# Fitting a helical minibinder to the strands of YabP

This site on YabP, a spore protein from Bacillota, posed a mixed chemical problem. Its strands presented greasy side chains beside acidic groups and exposed backbone, so a binder had to cover hydrophobic surface while finding partners for the polar atoms. The starting design, a 70-residue minibinder, approached it with its second helix. All structures and changes in binding described here were computed, not measured.

Target sequence: MIDHRETQGNLRIRSHSIHIDNRELMSVSGVKDVESFNEQEVLLITEAGELHVEGTGLHITKLSLDDGQVVIEGEILSLDYEDAPESRGSLFSRLFK

Starting binder: PTPRQRRILDRADAFIAEQAPTYPNSLLIVMGEKAKQFLREHPGATYEDVRARLEEVIARHDEDQRRANQ

A model of the two together, with the target as the first chain:
Amino acid sequence: MIDHRETQGNLRIRSHSIHIDNRELMSVSGVKDVESFNEQEVLLITEAGELHVEGTGLHITKLSLDDGQVVIEGEILSLDYEDAPESRGSLFSRLFK
Amino acid sequence: PTPRQRRILDRADAFIAEQAPTYPNSLLIVMGEKAKQFLREHPGATYEDVRARLEEVIARHDEDQRRANQ
């Protein structure tokens, strides 16, 4: 029997992509959560790591955490991916213990 | 959502709408999505539980704004 998981797999967030129009409209998939935001910064938790968006006049205009989709409008200046800084969190405990 | 969960979300939506004069639309959108996510993760939650979570979201936003203004 053919496994139909692929036809319904878009609810399982396994990929991440970004599309930017004119540095003014940004669509992001694979989003797990919105950590923080203001008009200069949006921090997204994604399937590919933490995404830090910098800009001016940034606004979240659409969000679906069920589908993992975010749309940001404004002037986009930079994008940066970060692993979480080493803290007292899970990464340290995995590596040390 | 169940009929019970729908009633909770309707009340949450009303609370969120009351925040519109004070808070940006981005925050209202985030609040709505986090309320739905919270209720999915905690099916037995009450409206009071959902509202407390939304008040935490507001409080973190207010803190971020204070830090940005210093």

In this first baseline, binder residues Ser26, Leu27, Ile29 and Val30 covered the target's Phe37, Ile60, Thr61 and Leu63. The binder's Ser26, Glu33 and Lys34 hydrogen-bonded to target backbone at Ile60, Leu65 and Val34, respectively, and Lys34 also formed a salt bridge with target Asp33.

## 1. Binder positions 13 and 33

With arginine in place of Asp13 and leucine in place of Glu33, predicted binding suffered badly. The mutant could not be placed reliably on the target. Asp13 had made no lasting contact, whereas Glu33 had lain against target Leu63, Ser64 and Leu65. Leucine's side chain cannot hydrogen-bond to backbone, which made that swap the likelier culprit, though neither was tested alone.

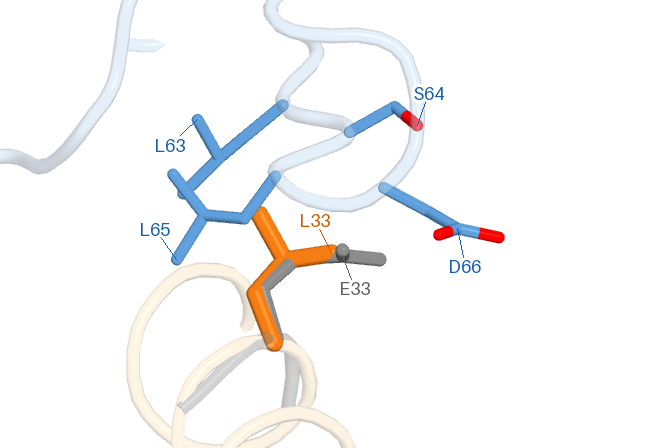
Leucine in place of Glu33, overlaid on the earlier pose, with the old side chain gray, the new one orange, and target Leu63, Ser64, Leu65 and Asp66 blue. The close-ups each come from a single predicted structure, whose polar contacts are dashed; the discussion ignores those that don't recur across predictions.

## 2. Binder positions 26 and 29

In the mutant with valine in place of Ser26 and leucine in place of Ile29, the modelled hold on the target was far weaker. No trustworthy pose emerged. Both original residues had touched target Ile60, and losing the serine hydroxyl there may have mattered.

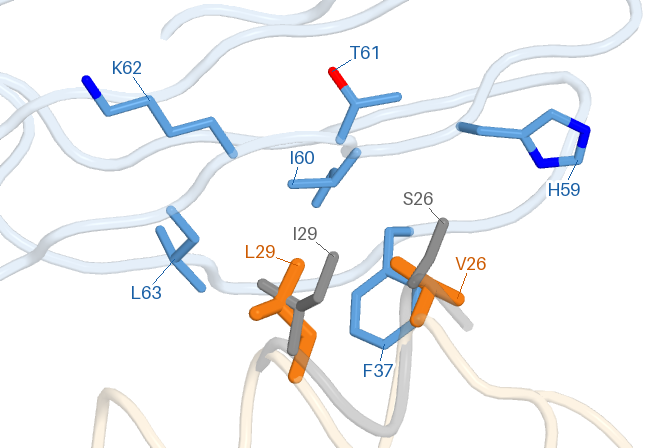
Valine in place of Ser26 and leucine in place of Ile29, near target Phe37, Ile60, Thr61 and Leu63.

## 3. Binder positions 26 and 37

A mutant with threonine in place of both Ser26 and Gln37 was expected to bind far more weakly than the baseline. Its position was again uncertain. Threonine kept a hydroxyl at 26, but its methyl may have crowded target Phe37 or Ile60. Alternatively, the shorter residue at 37 may have missed target Leu65, which glutamine had reached.

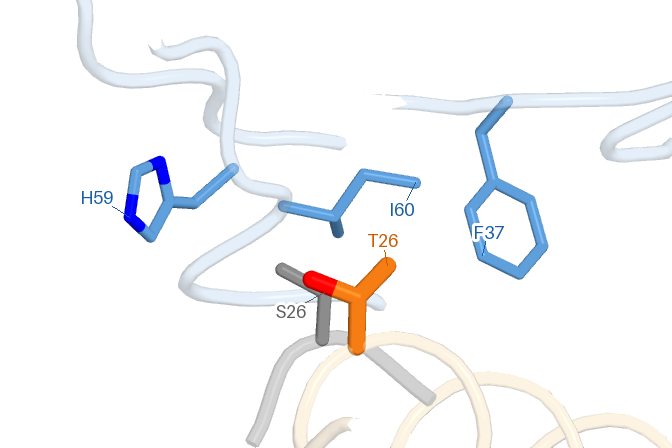
Threonine in place of Ser26, beside target Phe37, His59 and Ile60.

## 4. Binder position 30

With tyrosine in place of Val30, the binder underperformed the baseline in the prediction. Valine had touched target Phe37 and Leu63. Tyrosine kept Phe37 but traded Leu63 for Val34, and binder Arg40 left target Asp66. The ring was probably too large for the space.

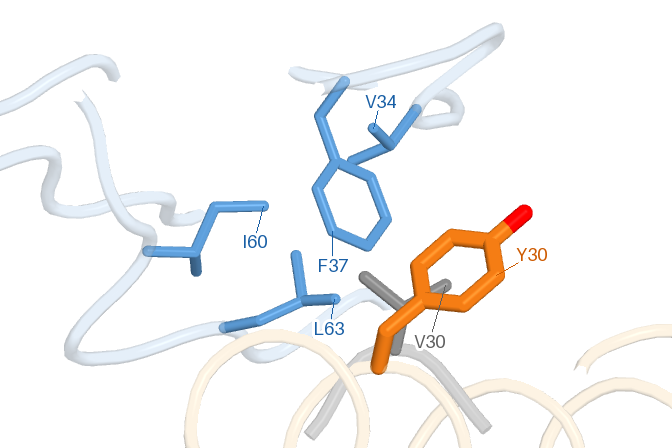
Tyrosine in place of Val30, among target Val34, Phe37, Ile60 and Leu63.

## 5. Binder positions 33 and 37

Phenylalanine in place of Glu33, with asparagine in place of Gln37, greatly weakened predicted binding. The ring reached target Lys32 and Asp33 but gave up Ser64 and the backbone bond to Leu65. Asparagine only grazed the target, and binder Arg40 shifted from target Asp66 to Leu65. Wider packing apparently could not repay these losses.

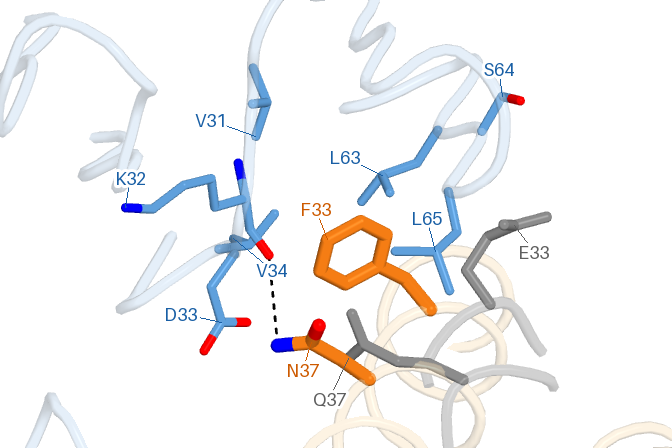
Phenylalanine in place of Glu33 and asparagine in place of Gln37, near target Lys32, Asp33, Leu63 and Leu65.

## 6. Binder positions 33 and 37

Next came glutamine in place of Glu33 and isoleucine in place of Gln37. This mutant was computed to bind more weakly than the baseline. Both positions kept their contacts, including the backbone bond to target Leu65, although binder Arg40 lost target Asp66. The contacts offered little further explanation.

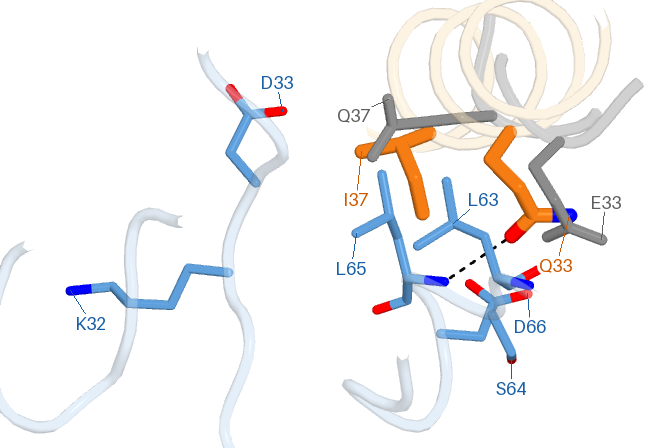
Glutamine in place of Glu33 and isoleucine in place of Gln37, near target Leu63, Ser64, Leu65 and Asp66.

## 7. Binder position 29

As for leucine in place of Ile29 alone, predicted binding was essentially unaffected. Leucine kept target Thr61 but lost Ile60 and Leu63, while binder Gln37 gained a hydrogen bond to the backbone of target Lys32. The swap was not retained, but its neutrality cast suspicion on the valine in mutant 2.

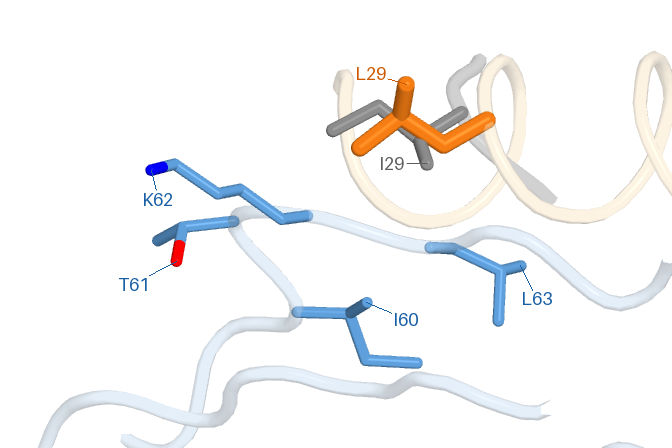
Leucine in place of Ile29, beside target Ile60, Thr61, Lys62 and Leu63.

## 8. Binder positions 27 and 29

In the mutant with valine in place of both Leu27 and Ile29, the predicted hold was weaker. Val27 still touched target Phe37, while Val29 kept only Leu63. Binder Gln37 again bonded to target Lys32. The smaller side chains presumably buried less surface, and valine also suits helices relatively poorly.

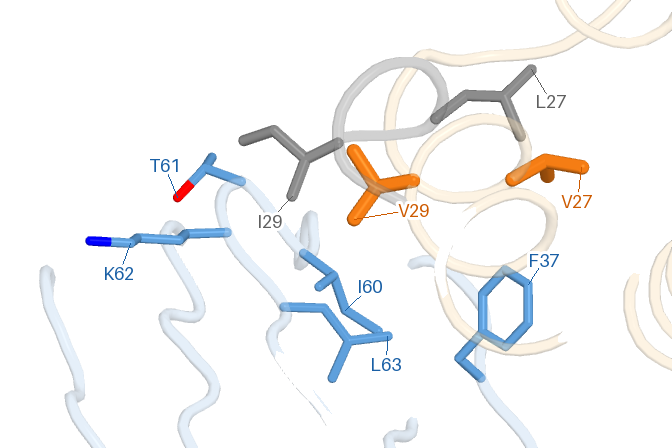
Valine in place of both Leu27 and Ile29, near target Phe37, Ile60, Thr61 and Leu63.

## 9. Binder positions 26 and 68

With aspartate in place of Ser26 and arginine in place of Ala68, the binder was expected to bind more tightly, and it became the baseline. Aspartate kept the backbone bond to target Ile60 and shifted its packing from that residue to His59, gaining a hydrogen bond there. On helix 3, where alanine had made no steady contact, arginine lay against target Asn38 and hydrogen-bonded to Gln40. Binder Gln37 also bonded to the target's Lys32 backbone. Either swap, or both, could have supplied the gain.

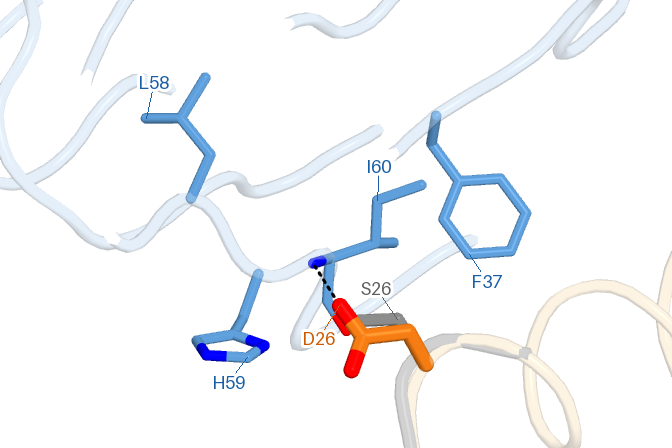
Aspartate in place of Ser26, beside target Phe37, Leu58, His59 and Ile60.

## 10. Binder position 34

With arginine in place of Lys34, the modelled binder fell far short of the new baseline. Arginine preserved the salt bridge to target Asp33 and the backbone bond to Val34. However, binder Gln37 lost its bond to target Lys32, and binder His61 came off target Phe37, suggesting that the bulkier guanidinium nudged the interface.

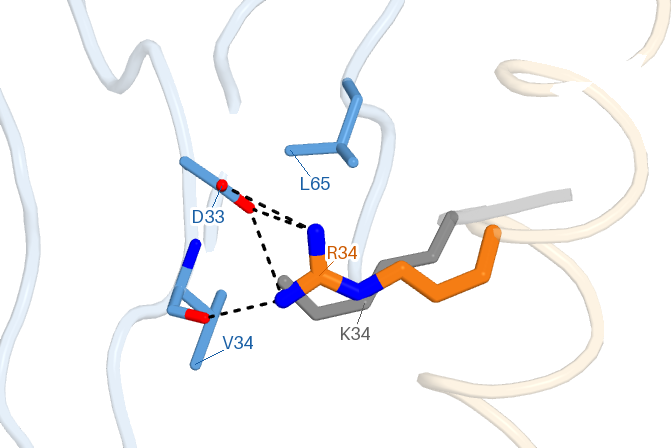
Arginine in place of Lys34, beside target Asp33, Val34 and Leu65.

## 11. Binder positions 26 and 40

Methionine in place of Asp26, with asparagine in place of Arg40, sharply weakened computed binding. Methionine touched more of the target but forfeited the hydrogen bonds to its His59 and Ile60. Asparagine reduced this baseline's salt bridge with target Asp66 to a hydrogen bond, and binder His61 lost target Phe37. The polar losses probably outweighed the extra packing.

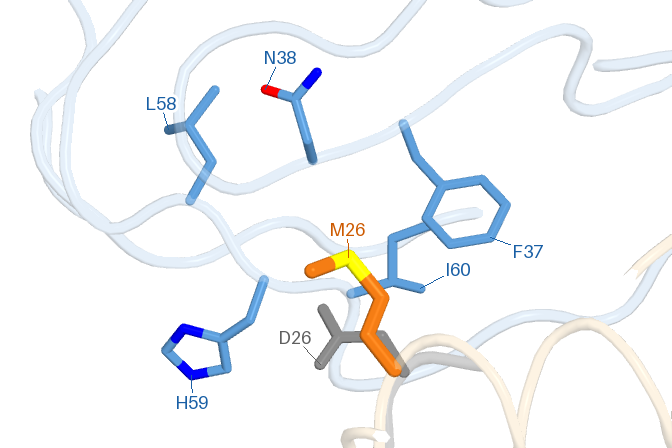
Methionine in place of Asp26, near target Phe37, Asn38, His59 and Ile60.

## 12. Binder position 61

The next mutant carried tyrosine in place of His61. It was predicted to bind more strongly and became the baseline. Both rings reached from helix 3 to target Phe37, so no new partner explained the gain. The larger tyrosine ring may simply have covered the phenylalanine better.

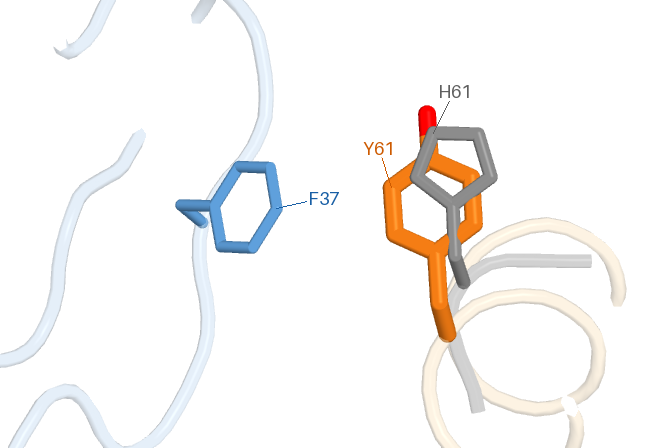
Tyrosine in place of His61, beside target Phe37.

## 13. Binder positions 34 and 64

With arginine in place of Lys34 and glutamine in place of Asp64, predicted binding suffered. Aspartate had only brushed target Ser36, whereas glutamine rested against it and bonded to the target's Glu35 backbone. Arginine kept lysine's partners, but binder Gln37 again lost its bond to target Lys32. Any benefit from glutamine may have been masked.

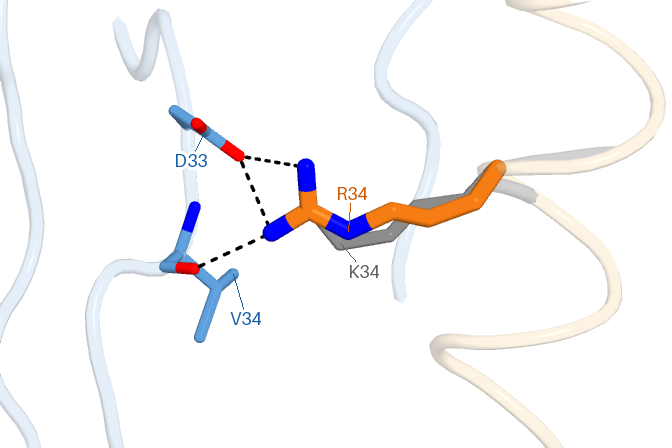
Arginine in place of Lys34, with the old binder overlaid on the new pose, near target Asp33 and Val34.

## 14. Binder position 34

In the mutant with threonine in place of Lys34, the computed hold was far weaker. Short and uncharged, threonine engaged neither target Asp33 nor Val34, the likely cause of the drop. Binder Gln37 also lost its backbone bond, although Asp26 gained contact with target Ile60.

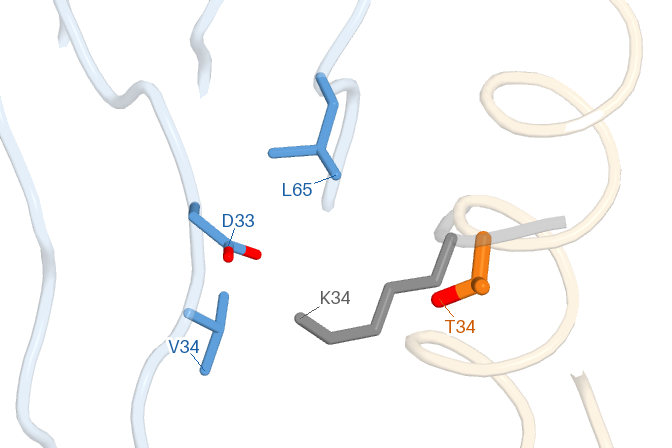
Threonine in place of Lys34, with target Asp33, Val34 and Leu65.

## 15. Binder positions 27 and 34

A mutant with tyrosine in place of Leu27 and leucine in place of Lys34 was expected to bind far more weakly. It gave no dependable pose. Leucine could not have replaced the salt bridge to target Asp33, and tyrosine might have crowded target Phe37, but their effects could not be separated.

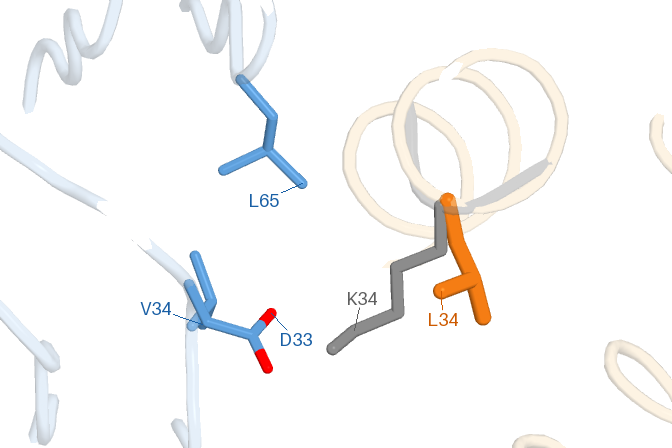
Leucine in place of Lys34, overlaid on the earlier pose, near target Asp33, Val34 and Leu65.

## 16. Binder position 14

With arginine in place of Ala14, the binder roughly matched the baseline in predicted binding. Neither side chain made lasting contact from helix 1, which probably explained the indifference. The swap was not kept.

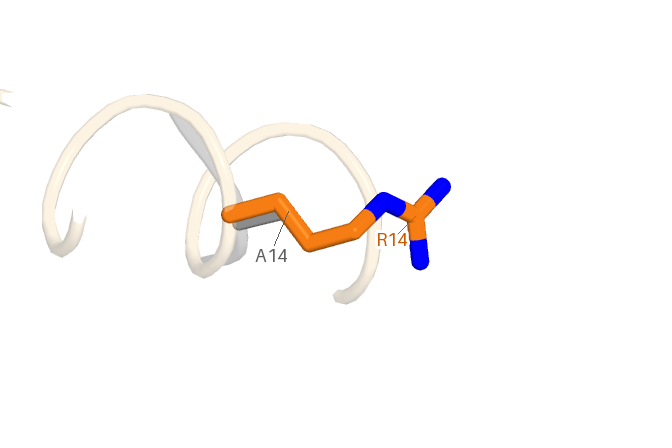
Arginine in place of Ala14, with no target residue near enough to draw.

## 17. Binder position 34

Arginine in place of Lys34, now alone on the Tyr61 baseline, weakened predicted binding. The bonds to target Asp33 and Val34 survived, while binder Gln37 once more lost its bond to target Lys32. Unlike in mutant 10, binder position 61 stayed on target Phe37, perhaps explaining the milder penalty.

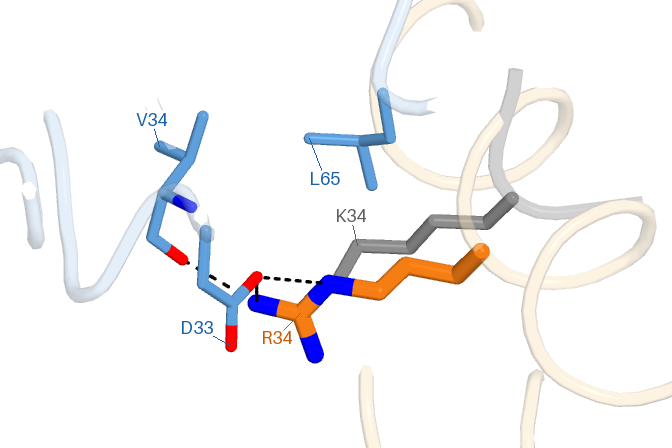
Arginine in place of Lys34, near target Asp33, Val34 and Leu65.

## 18. Binder positions 33 and 68

This mutant carried tryptophan in place of Glu33 and glutamine in place of Arg68. It was predicted to bind far more weakly than the baseline. Tryptophan spread across target Val31 through Val34 but lost the backbone bond to Leu65, as phenylalanine had. Glutamine kept target Asn38 but lost Gln40, and binder Arg40 lost its salt bridge to target Asp66. Bulk again seemed a poor substitute for polar contacts.

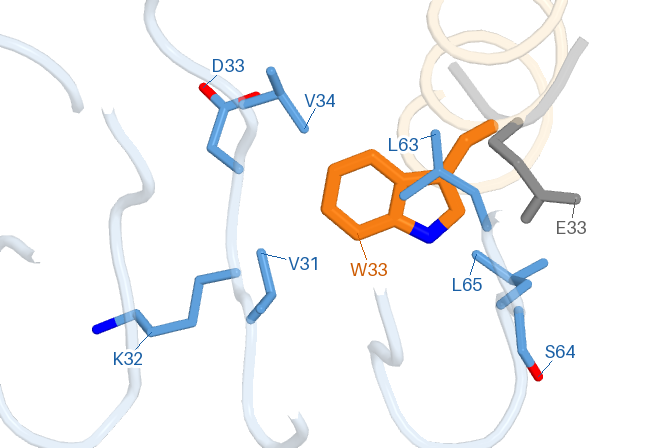
Tryptophan in place of Glu33, near target Val31 through Val34 and Leu63 through Leu65.

## What the predictions favored

The best design was mutant 12, carrying aspartate in place of Ser26, tyrosine in place of His61 and arginine in place of Ala68.

Final binder: PTPRQRRILDRADAFIAEQAPTYPNDLLIVMGEKAKQFLREHPGATYEDVRARLEEVIARYDEDQRRRNQ

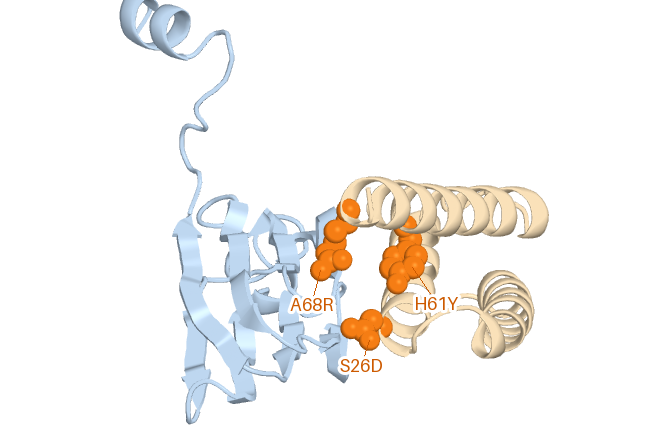
The final complex, with the target pale blue, the binder pale orange and the side chains changed from the start as orange spheres.

The predictions favored a compact hydrophobic center, with binder Leu27, Ile29 and Val30 over target Phe37 and Leu63, and leucine tolerated at 29. Binder Tyr61, also against Phe37, was the only gain isolated to a single swap.

Around that center they favored well-placed polar groups on the binder: Asp26 for target His59 and the Ile60 backbone, Glu33 for the Leu65 backbone, and Lys34 for Asp33 and the Val34 backbone. Binder arginines 40, 60 and 68 met target Asp66, Glu35 and Gln40, respectively, though their individual worth was untested.

The clearest things to avoid were replacing the binder's Lys34, even with arginine, and putting tyrosine at 30. Paired swaps also argued, less directly, against hydrophobic side chains at 26 and 33, where hydrogen bonds to the target's backbone appeared to matter more than extra packing.